A nanobody against the helical face of PhnG

The surface we are looking at is mostly one face of a helix, where leucines and alanines lie among charged residues, together with a neighbouring strand and parts of other helices. It belongs to PhnG, a protein of the phosphonate C-P lyase system, here from Thermodesulfobacteriota. None of these binders has been made or assayed, so every structure and outcome is computed.

The target sequence is: MSLNLDDIPTLVGQMEPAAIDRLLLELAATEEIEIIRTPRSGLVMMTCRDAFDCDFHLGEVLVSEAEVCCRGVHGYGMVPGDDPRRALARAVAEVIIAGDNQLLRQRLNRLAAEQRHLLEQQQRDAAELVARTKVRFDLMPGS

The starting nanobody is: QVQLQESGGGLVQPGGSLRLSCAASGTNVDDLLTGWYRQAPGKERELVASIEGDGEKDYAESVEGRFTISRDNVKNTLYLQMNSLKPEDTAMYYCRDVYSLSWGQGTQVTVSS

Structure prediction before any mutation:
């Protein structure tokens, strides 16, 4: 019964494209979720304000965004790159987390648990490679 | 604007077959993240079959081995071939892409003696 959904935004950022598609097909279509901002990619200007309170541009960053609503609850997704489906998935996950549909929350948790397990295995494999590399450097004389 | 229209439902005996069609307009069917959904009386809608962005097909356990989803780029149409139909397959069937905000009327499938 206890649901751990705190890491969902990070998890959606790391999921494979097929998992994103599955999440969207299972979750977005079983509730009356309304799209407020159609999933799309665009450029945003990254700006800074200097010590003299003047704006200047650092560059343009490609992002994808989406916004959805379900029964007055909003979900927003923004992700780097040209990935509007992931942005939509981020928005859908957020609206489910904030909402009160327990079936959808349980479905989201189940999908997340599968992906969390896959990610943890991938991270353990990567950490073993890093540890072998680090141990090799740590054993070098005079470092 | 993307529009999807379901057809092909009907009354069939247990063990029979039906082929549902979902005609797409406003985009190519290959560009859709789409699936077939059903809603039985008194139950929530459920995803029955899907074609994902990489072309991979997925099915609910209750229909795996009996249903086949496909698409035809020439006719711009998504299909659901339903074989070995059972009374529990009785439902209103809908096709939908993930960007669609509304459910149409659907197509009724009734499996009954």
């Amino acid at each position: 019964m206890s649901l751990n959904l705190d890491d969902i935004p990070t998890l959606v950022g790391q999921m494979e494209p097929a998992a994103i598609d599955r999440l969207l097909l299972e979750l977005a279509a079983t509730e009356e979720i309304e799209i407020i901002r159609t999933p799309r990619s665009g450029l945003v200007m990254m700006t800074c304000r200097d010590a003299f309170d003047c704006d200047f541009h650092l560059g343009e960053v490609l992002v994808s965004e989406a916004e959805v609503c379900c029964r007055g609850v909003h979900g927003y997704g923004m992700v780097p790159g040209d990935d509007p489906r992931r942005a939509l998935a981020r928005a859908v996950a957020e609206v489910i987390i904030a909402g009160d549909n327990q079936l959808l929350r349980q479905r989201l948790n189940r999908l997340a648990a599968e992906q969390r397990h896959l990610l943890e295995q991938q991270q353990r494999d990567a950490a073993e490679l890093v540890a072998r590399t680090k141990v090799r450097f740590d054993l070098m004389p005079g470092s | 604007q993307v529009q999807l229209q379901e057809s092909g439902g009907g009354l069939v005996q247990p063990g029979g077959s039906l082929r549902l069609s979902c005609a797409a307009s406003g985009t190519n069917v290959d560009d859709l993240l789409t699936g077939w959904y059903r809603q039985a009386p008194g139950k929530e809608r459920e995803l029955v079959a899907s074609i994902e962005g990489d072309g991979e097909k997925d099915y609910a356990e209750s229909v795996e081995g009996r249903f086949t989803i496909s698409r035809d780029n020439v006719k711009n149409t998504l299909y659901l071939q339903m074989n070995s139909l059972k009374p529990e397959d009785t439902a209103m069937y809908y096709c939908r892409d993930v960007y669609s905000l509304s459910w149409g009327q659907g197509t009724q499938v009734t499996v009954s003696s």

We number each chain sequentially, without an antibody numbering scheme. At the start, the binder's Leu33, Leu47, Ser50 and Val98 gather around target Leu25, while its Tyr99 rests on target Pro39 and Leu88. Every edit is in the binder, and we compare each variant with the current lead, initially this starting design.

L33W/I51Y/D54R probably impairs binding severely. Binder Leu33, in CDR1, sits against target Asp21, Leu24, Leu25 and Arg85, whereas Ile51 and Asp54, in CDR2, only graze target Leu25 and Ala18. The variant has no reliable docked structure. Tryptophan may crowd the site, but we cannot separate the three edits.

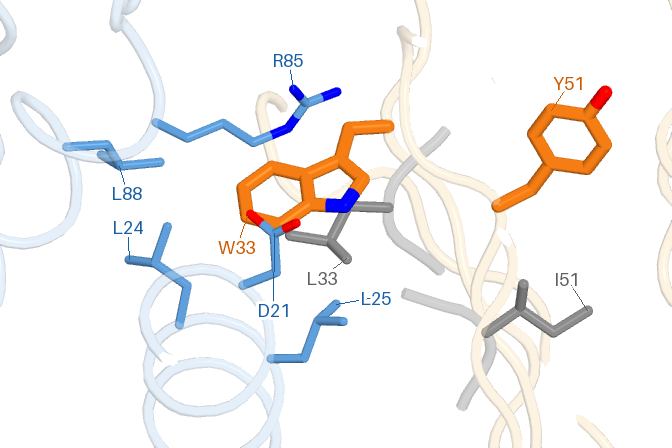
L33W and I51Y near target Asp21, Leu24, Leu25, Arg85 and Leu88, with old side chains gray, new ones orange and target residues blue. These views use one predicted model apiece and draw its polar contacts as dashes; the text goes by what most predictions agree on, which may be fewer bonds.

With L33M/S50D/V98I, predicted affinity falls far below that of the current lead. All three original residues touch target Leu25, and Val98, in CDR3, also meets Leu24. Afterwards no convincing complex emerges. A charge against leucine could be costly, as could reshaping the hydrophobic side chains around it.

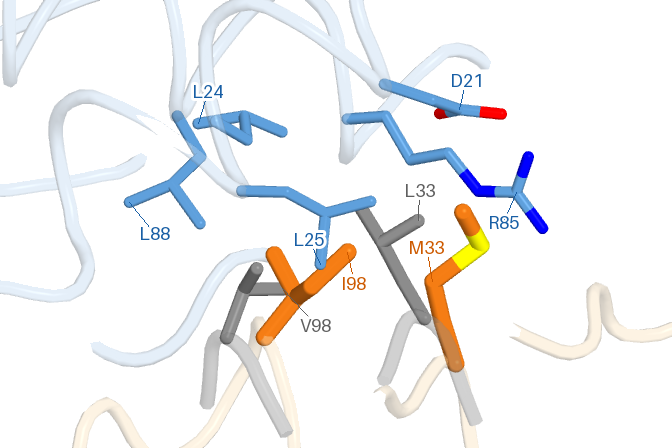
V98I and L33M beside target Asp21, Leu24, Leu25, Arg85 and Leu88.

G53Q, in CDR2, leaves predicted binding about as it is. The glycine backbone hydrogen-bonds to target Asp21; glutamine instead lies against target Arg85 and hydrogen-bonds there. Meanwhile binder Glu52 comes close to the like-charged Asp21, and binder Leu101 loses touch with target Glu34. Gains and losses seem to cancel, and we keep glycine.

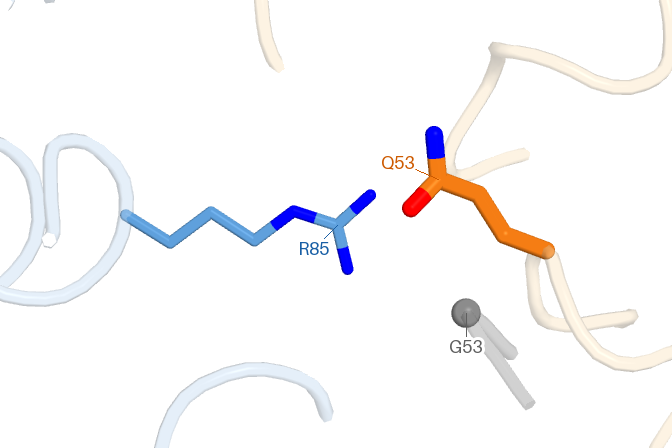
G53Q beside target Arg85, with the old binder laid onto the new pose.

Variant E52W has lower predicted affinity than the current lead. Glu52, in CDR2, lies against target Asp21, and with tryptophan the binder cannot be placed with confidence. Removing an acid beside an acid sounds helpful, but the large, rigid ring may not fit.

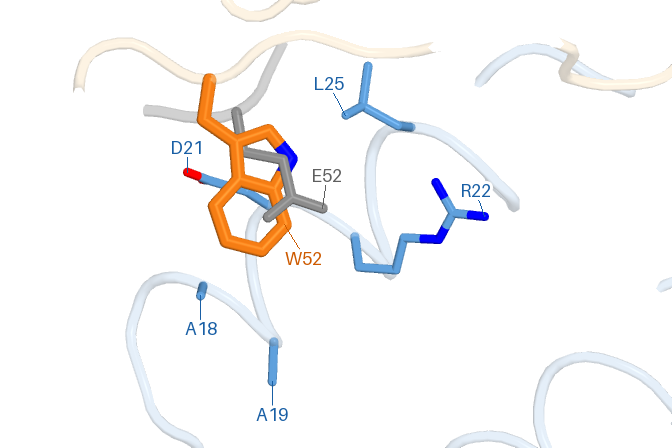
E52W laid onto the earlier design's pose, near target Ala18, Asp21, Arg22 and Leu25.

G35N/R96K/L101K is predicted to be strongly affinity-reducing. Binder Gly35 brushes target Leu25, Arg96 brushes target Ala28, Ala29 and Glu31, and Leu101 rests on target Glu34 and Ile35. The variant finds no dependable binding position. Asparagine may need room that glycine does not, though any of these edits could be responsible.

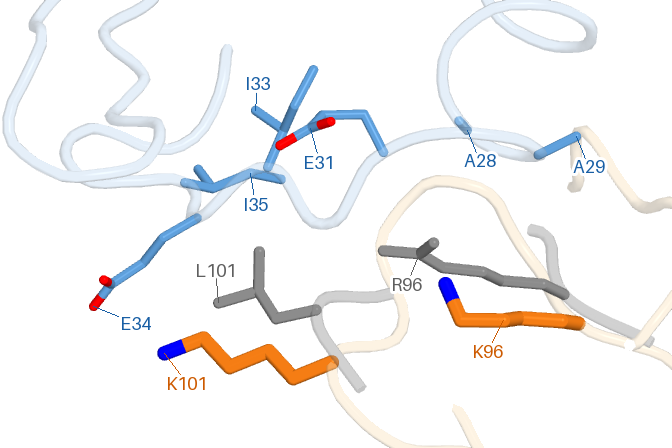
L101K and R96K near target Ala28, Ala29, Glu31, Glu34 and Ile35.

When introduced together, D31G/L33Y/T34W are expected to impair binding greatly. In CDR1, Asp31 and Thr34 have only glancing contact with target Arg85 and Leu25, respectively, while Leu33 is closely engaged. Placement becomes uncertain, perhaps because two aromatic rings are too much for this stretch.

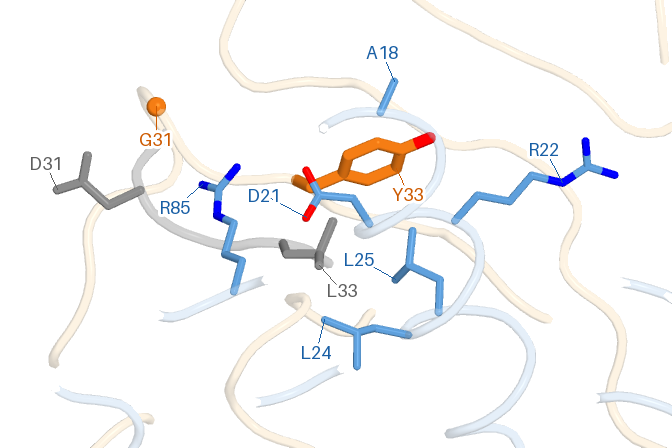
L33Y and D31G near target Asp21, Leu24, Leu25 and Arg85.

D31A/G35M/D54S probably weakens binding a great deal. The original residues merely skim target Arg85, Leu25 and Ala18, respectively, yet the variant yields no trustworthy complex. Both variants that give binder position 35 a side chain fare badly, suggesting limited room, although neither isolates that edit.

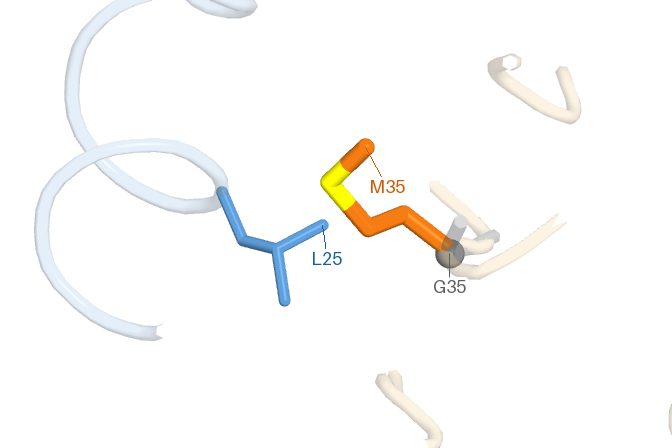
G35M laid onto the earlier design's pose, beside target Leu25.

After L33K, computed affinity drops sharply. Leucine's contacts with target Asp21, Leu24, Leu25 and Arg85 give way to an uncertain placement. Lysine could in principle pair with Asp21, but it would also bring a positive charge near two leucines and an arginine.

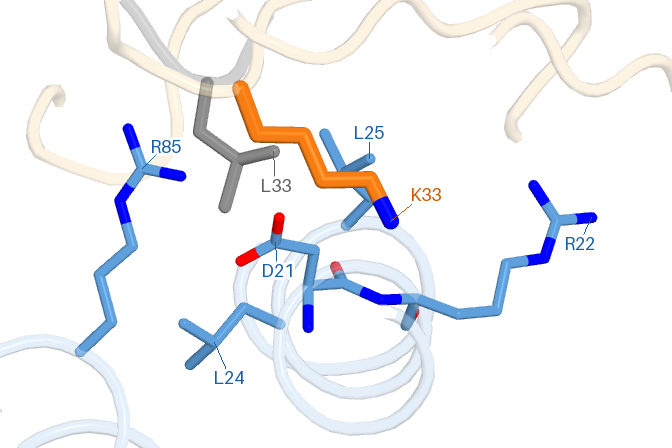
L33K laid onto the earlier design's pose, among target Asp21, Arg22, Leu24, Leu25 and Arg85.

L33D, the opposite charge at that CDR1 position, also weakens predicted binding greatly. Again no credible complex replaces leucine's four-residue seat. Since neither charge is tolerated, we can infer that covering target Leu24 and Leu25 matters more than pairing with their charged neighbours.

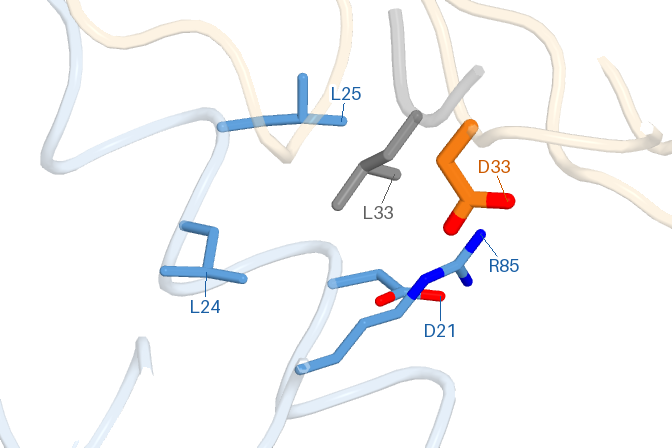
L33D among target Asp21, Leu24, Leu25 and Arg85.

Variant L101R has higher predicted affinity than the current lead. In CDR3, leucine rests on the target strand at Glu34 and Ile35. Arginine still lies along Glu34 and adds a salt bridge to it, so a long polar side chain may suit this acidic spot better. This becomes the current lead.

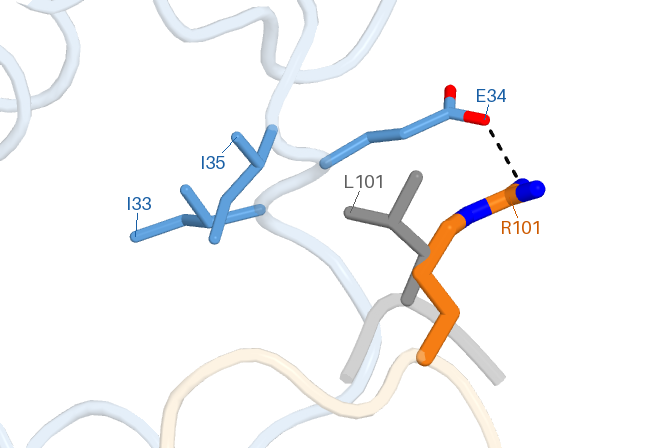
L101R beside target Ile33, Glu34 and Ile35.

T34M comes out as affinity-reducing in the predictions. Threonine and methionine alike only graze target Leu25 from CDR1, so the contacts do not explain the loss. We keep threonine.

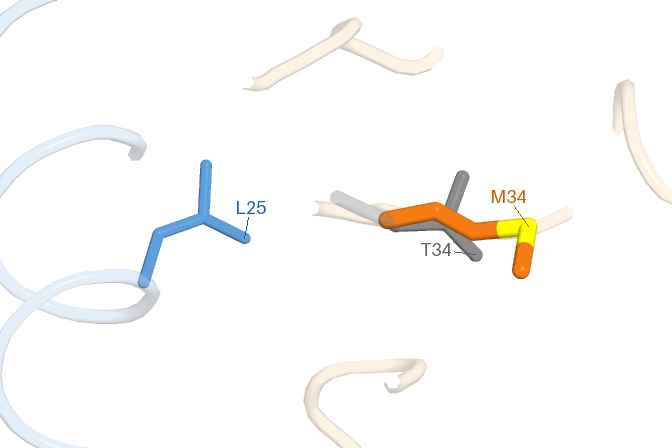
T34M near target Leu25.

Introduced alone, D31S has no appreciable effect on predicted binding. Serine, like aspartate, is only marginally in contact with target Arg85, so the charge here appears to contribute little. The current lead stands.

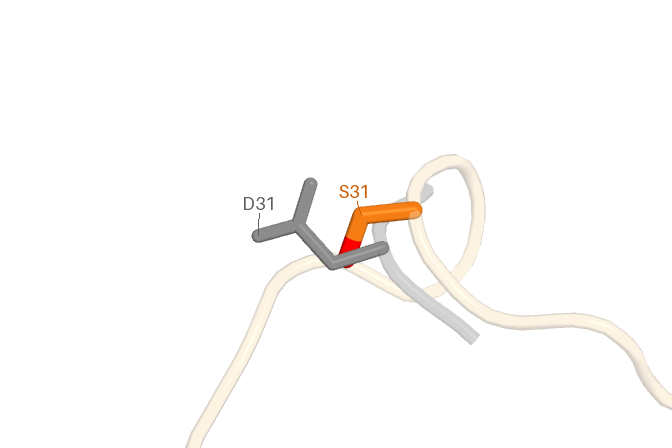
D31S, with no target residue close enough to be drawn.

L33Y probably impairs binding severely. Where leucine nestles against target Asp21, Leu24, Leu25 and Arg85, tyrosine leaves the complex poorly defined. This time the edit is isolated, and it suggests that the site selects for size and shape as well as hydrophobicity.

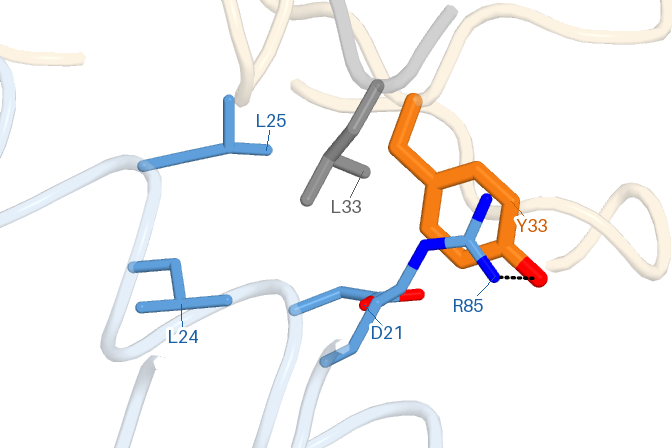
L33Y among target Asp21, Leu24, Leu25 and Arg85.

With E52L, predicted affinity rises above that of the current lead. Glutamate touches only target Asp21, while leucine spreads across Ala18, Asp21 and Arg22. Binder Glu56 also gains a salt bridge to Arg22, though binder Leu47 loses contact with target Glu26. The likely benefit is replacing a repelling charge with a side chain compact enough to fit. We carry E52L forward with L101R.

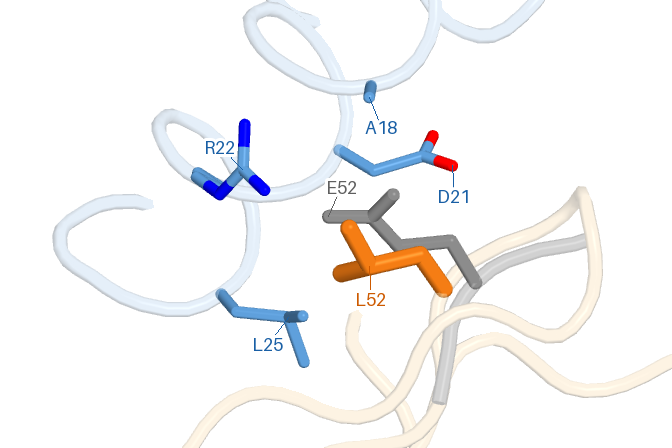
E52L near target Ala18, Asp21, Arg22 and Leu25.

L33Y/L52M/Y99F, spanning all three CDRs, weakens predicted binding greatly. Tyr33 leaves leucine's usual partners for target Leu88. Met52 keeps target Asp21 but trades Ala18 and Arg22 for Leu25, and Phe99 keeps target Ile35 and Leu88 but trades Pro39 for Ile33 and Val68. Some framework contacts appear, but binder Gly53 loses its hydrogen bond and Glu56 its salt bridge. The binder seems to have shifted, and L33Y is a suspect given its result alone.

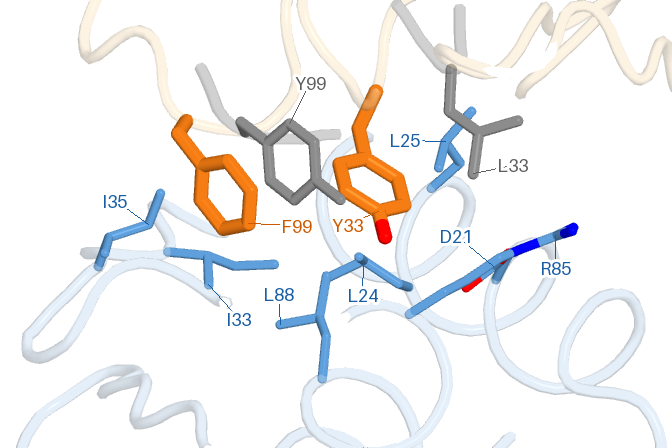
Y99F and L33Y near target Leu24, Leu25, Ile33, Ile35 and Leu88.

Variant G53S is similar to the current lead in predicted affinity. Serine keeps the backbone hydrogen bond to target Asp21 and adds another through its hydroxyl. Binder Leu47 regains target Glu26, while Tyr99 loses target Ile35. The extra bond brings no clear net gain, so glycine stays.

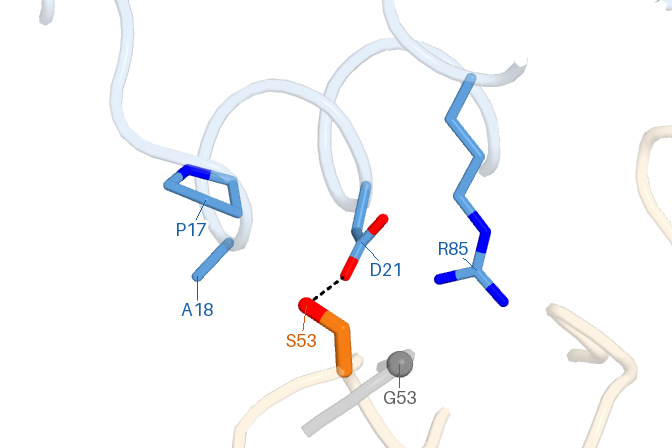
G53S near target Pro17, Ala18, Asp21 and Arg85.

L52V is predicted to be roughly affinity-neutral. Valine covers the same target residues as leucine, Ala18, Asp21 and Arg22, suggesting that either branched side chain serves. Binder Ser50 loses contact with target Leu25, and Arg101 loses a hydrogen bond to the backbone of target Ile35. We retain leucine.

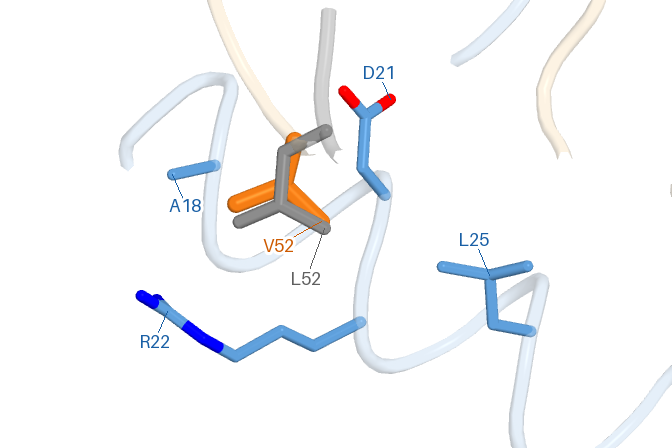
L52V near target Ala18, Asp21, Arg22 and Leu25.

When introduced together, V29I/T34I/R101Q improve predicted binding. Binder position 29 has no persistent target contact before or after, and position 34 still only grazes target Leu25. Gln101 gives up arginine's salt bridge to target Glu34 and hydrogen bond to Ile35, touching both lightly, while binder Leu47 regains target Glu26. These contacts do not readily explain the gain, and no single edit can take the credit. All three are kept.

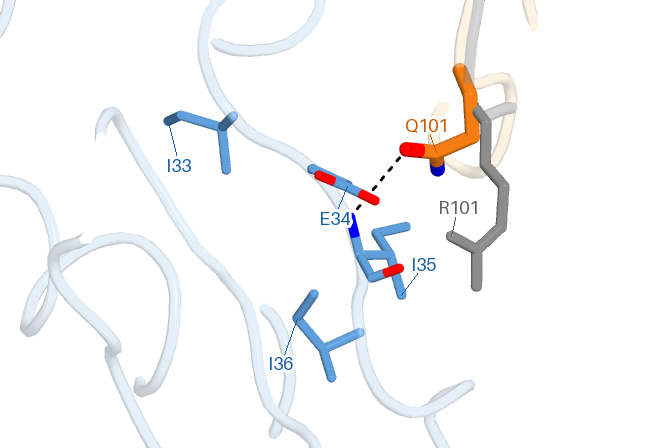
R101Q beside target Ile33, Glu34, Ile35 and Ile36.

That variant is the best overall. It differs from the start by V29I/T34I/E52L/L101Q, and it is predicted to bind far better, with a confidently modelled interface.

Its sequence is: QVQLQESGGGLVQPGGSLRLSCAASGTNIDDLLIGWYRQAPGKERELVASILGDGEKDYAESVEGRFTISRDNVKNTLYLQMNSLKPEDTAMYYCRDVYSQSWGQGTQVTVSS

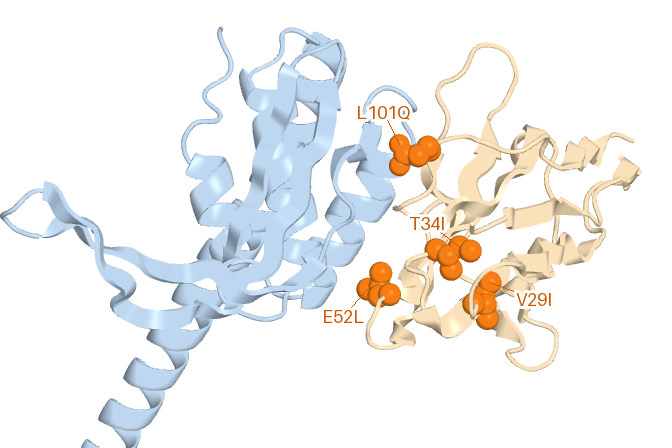
The whole final complex, with the target pale blue, the binder pale orange and the side chains that differ from the start as orange spheres.

So what does this target want? The predictions favor a close-fitting, largely hydrophobic cover over target Leu24 and Leu25, supplied by binder Leu33 and Val98 with Leu47 and Ser50 alongside. At binder position 52 they favor leucine or valine, lying across target Ala18, Asp21 and Arg22. Binder Tyr99 extends the interface to target Ile35, Pro39 and Leu88, while Tyr37 and Trp103 rest on target Ala29.

Polar contacts surround this core in the model. Binder Glu56 and Asp58 pair with target Arg22, Glu44 with target Arg107, and Arg45 with target Glu31, and binder Tyr37 and Arg96 hydrogen-bond to the helix backbone. None of these is tested by a single edit. Binder position 101 does well with a long polar side chain, though a salt bridge there is not essential, and position 53 accepts glycine, serine or glutamine.

The predictions argue against a charge or an aromatic ring at binder position 33, glutamate or tryptophan at 52, and methionine at 34, where isoleucine is accommodated. More tentatively, they favor leaving binder Gly35 without a side chain.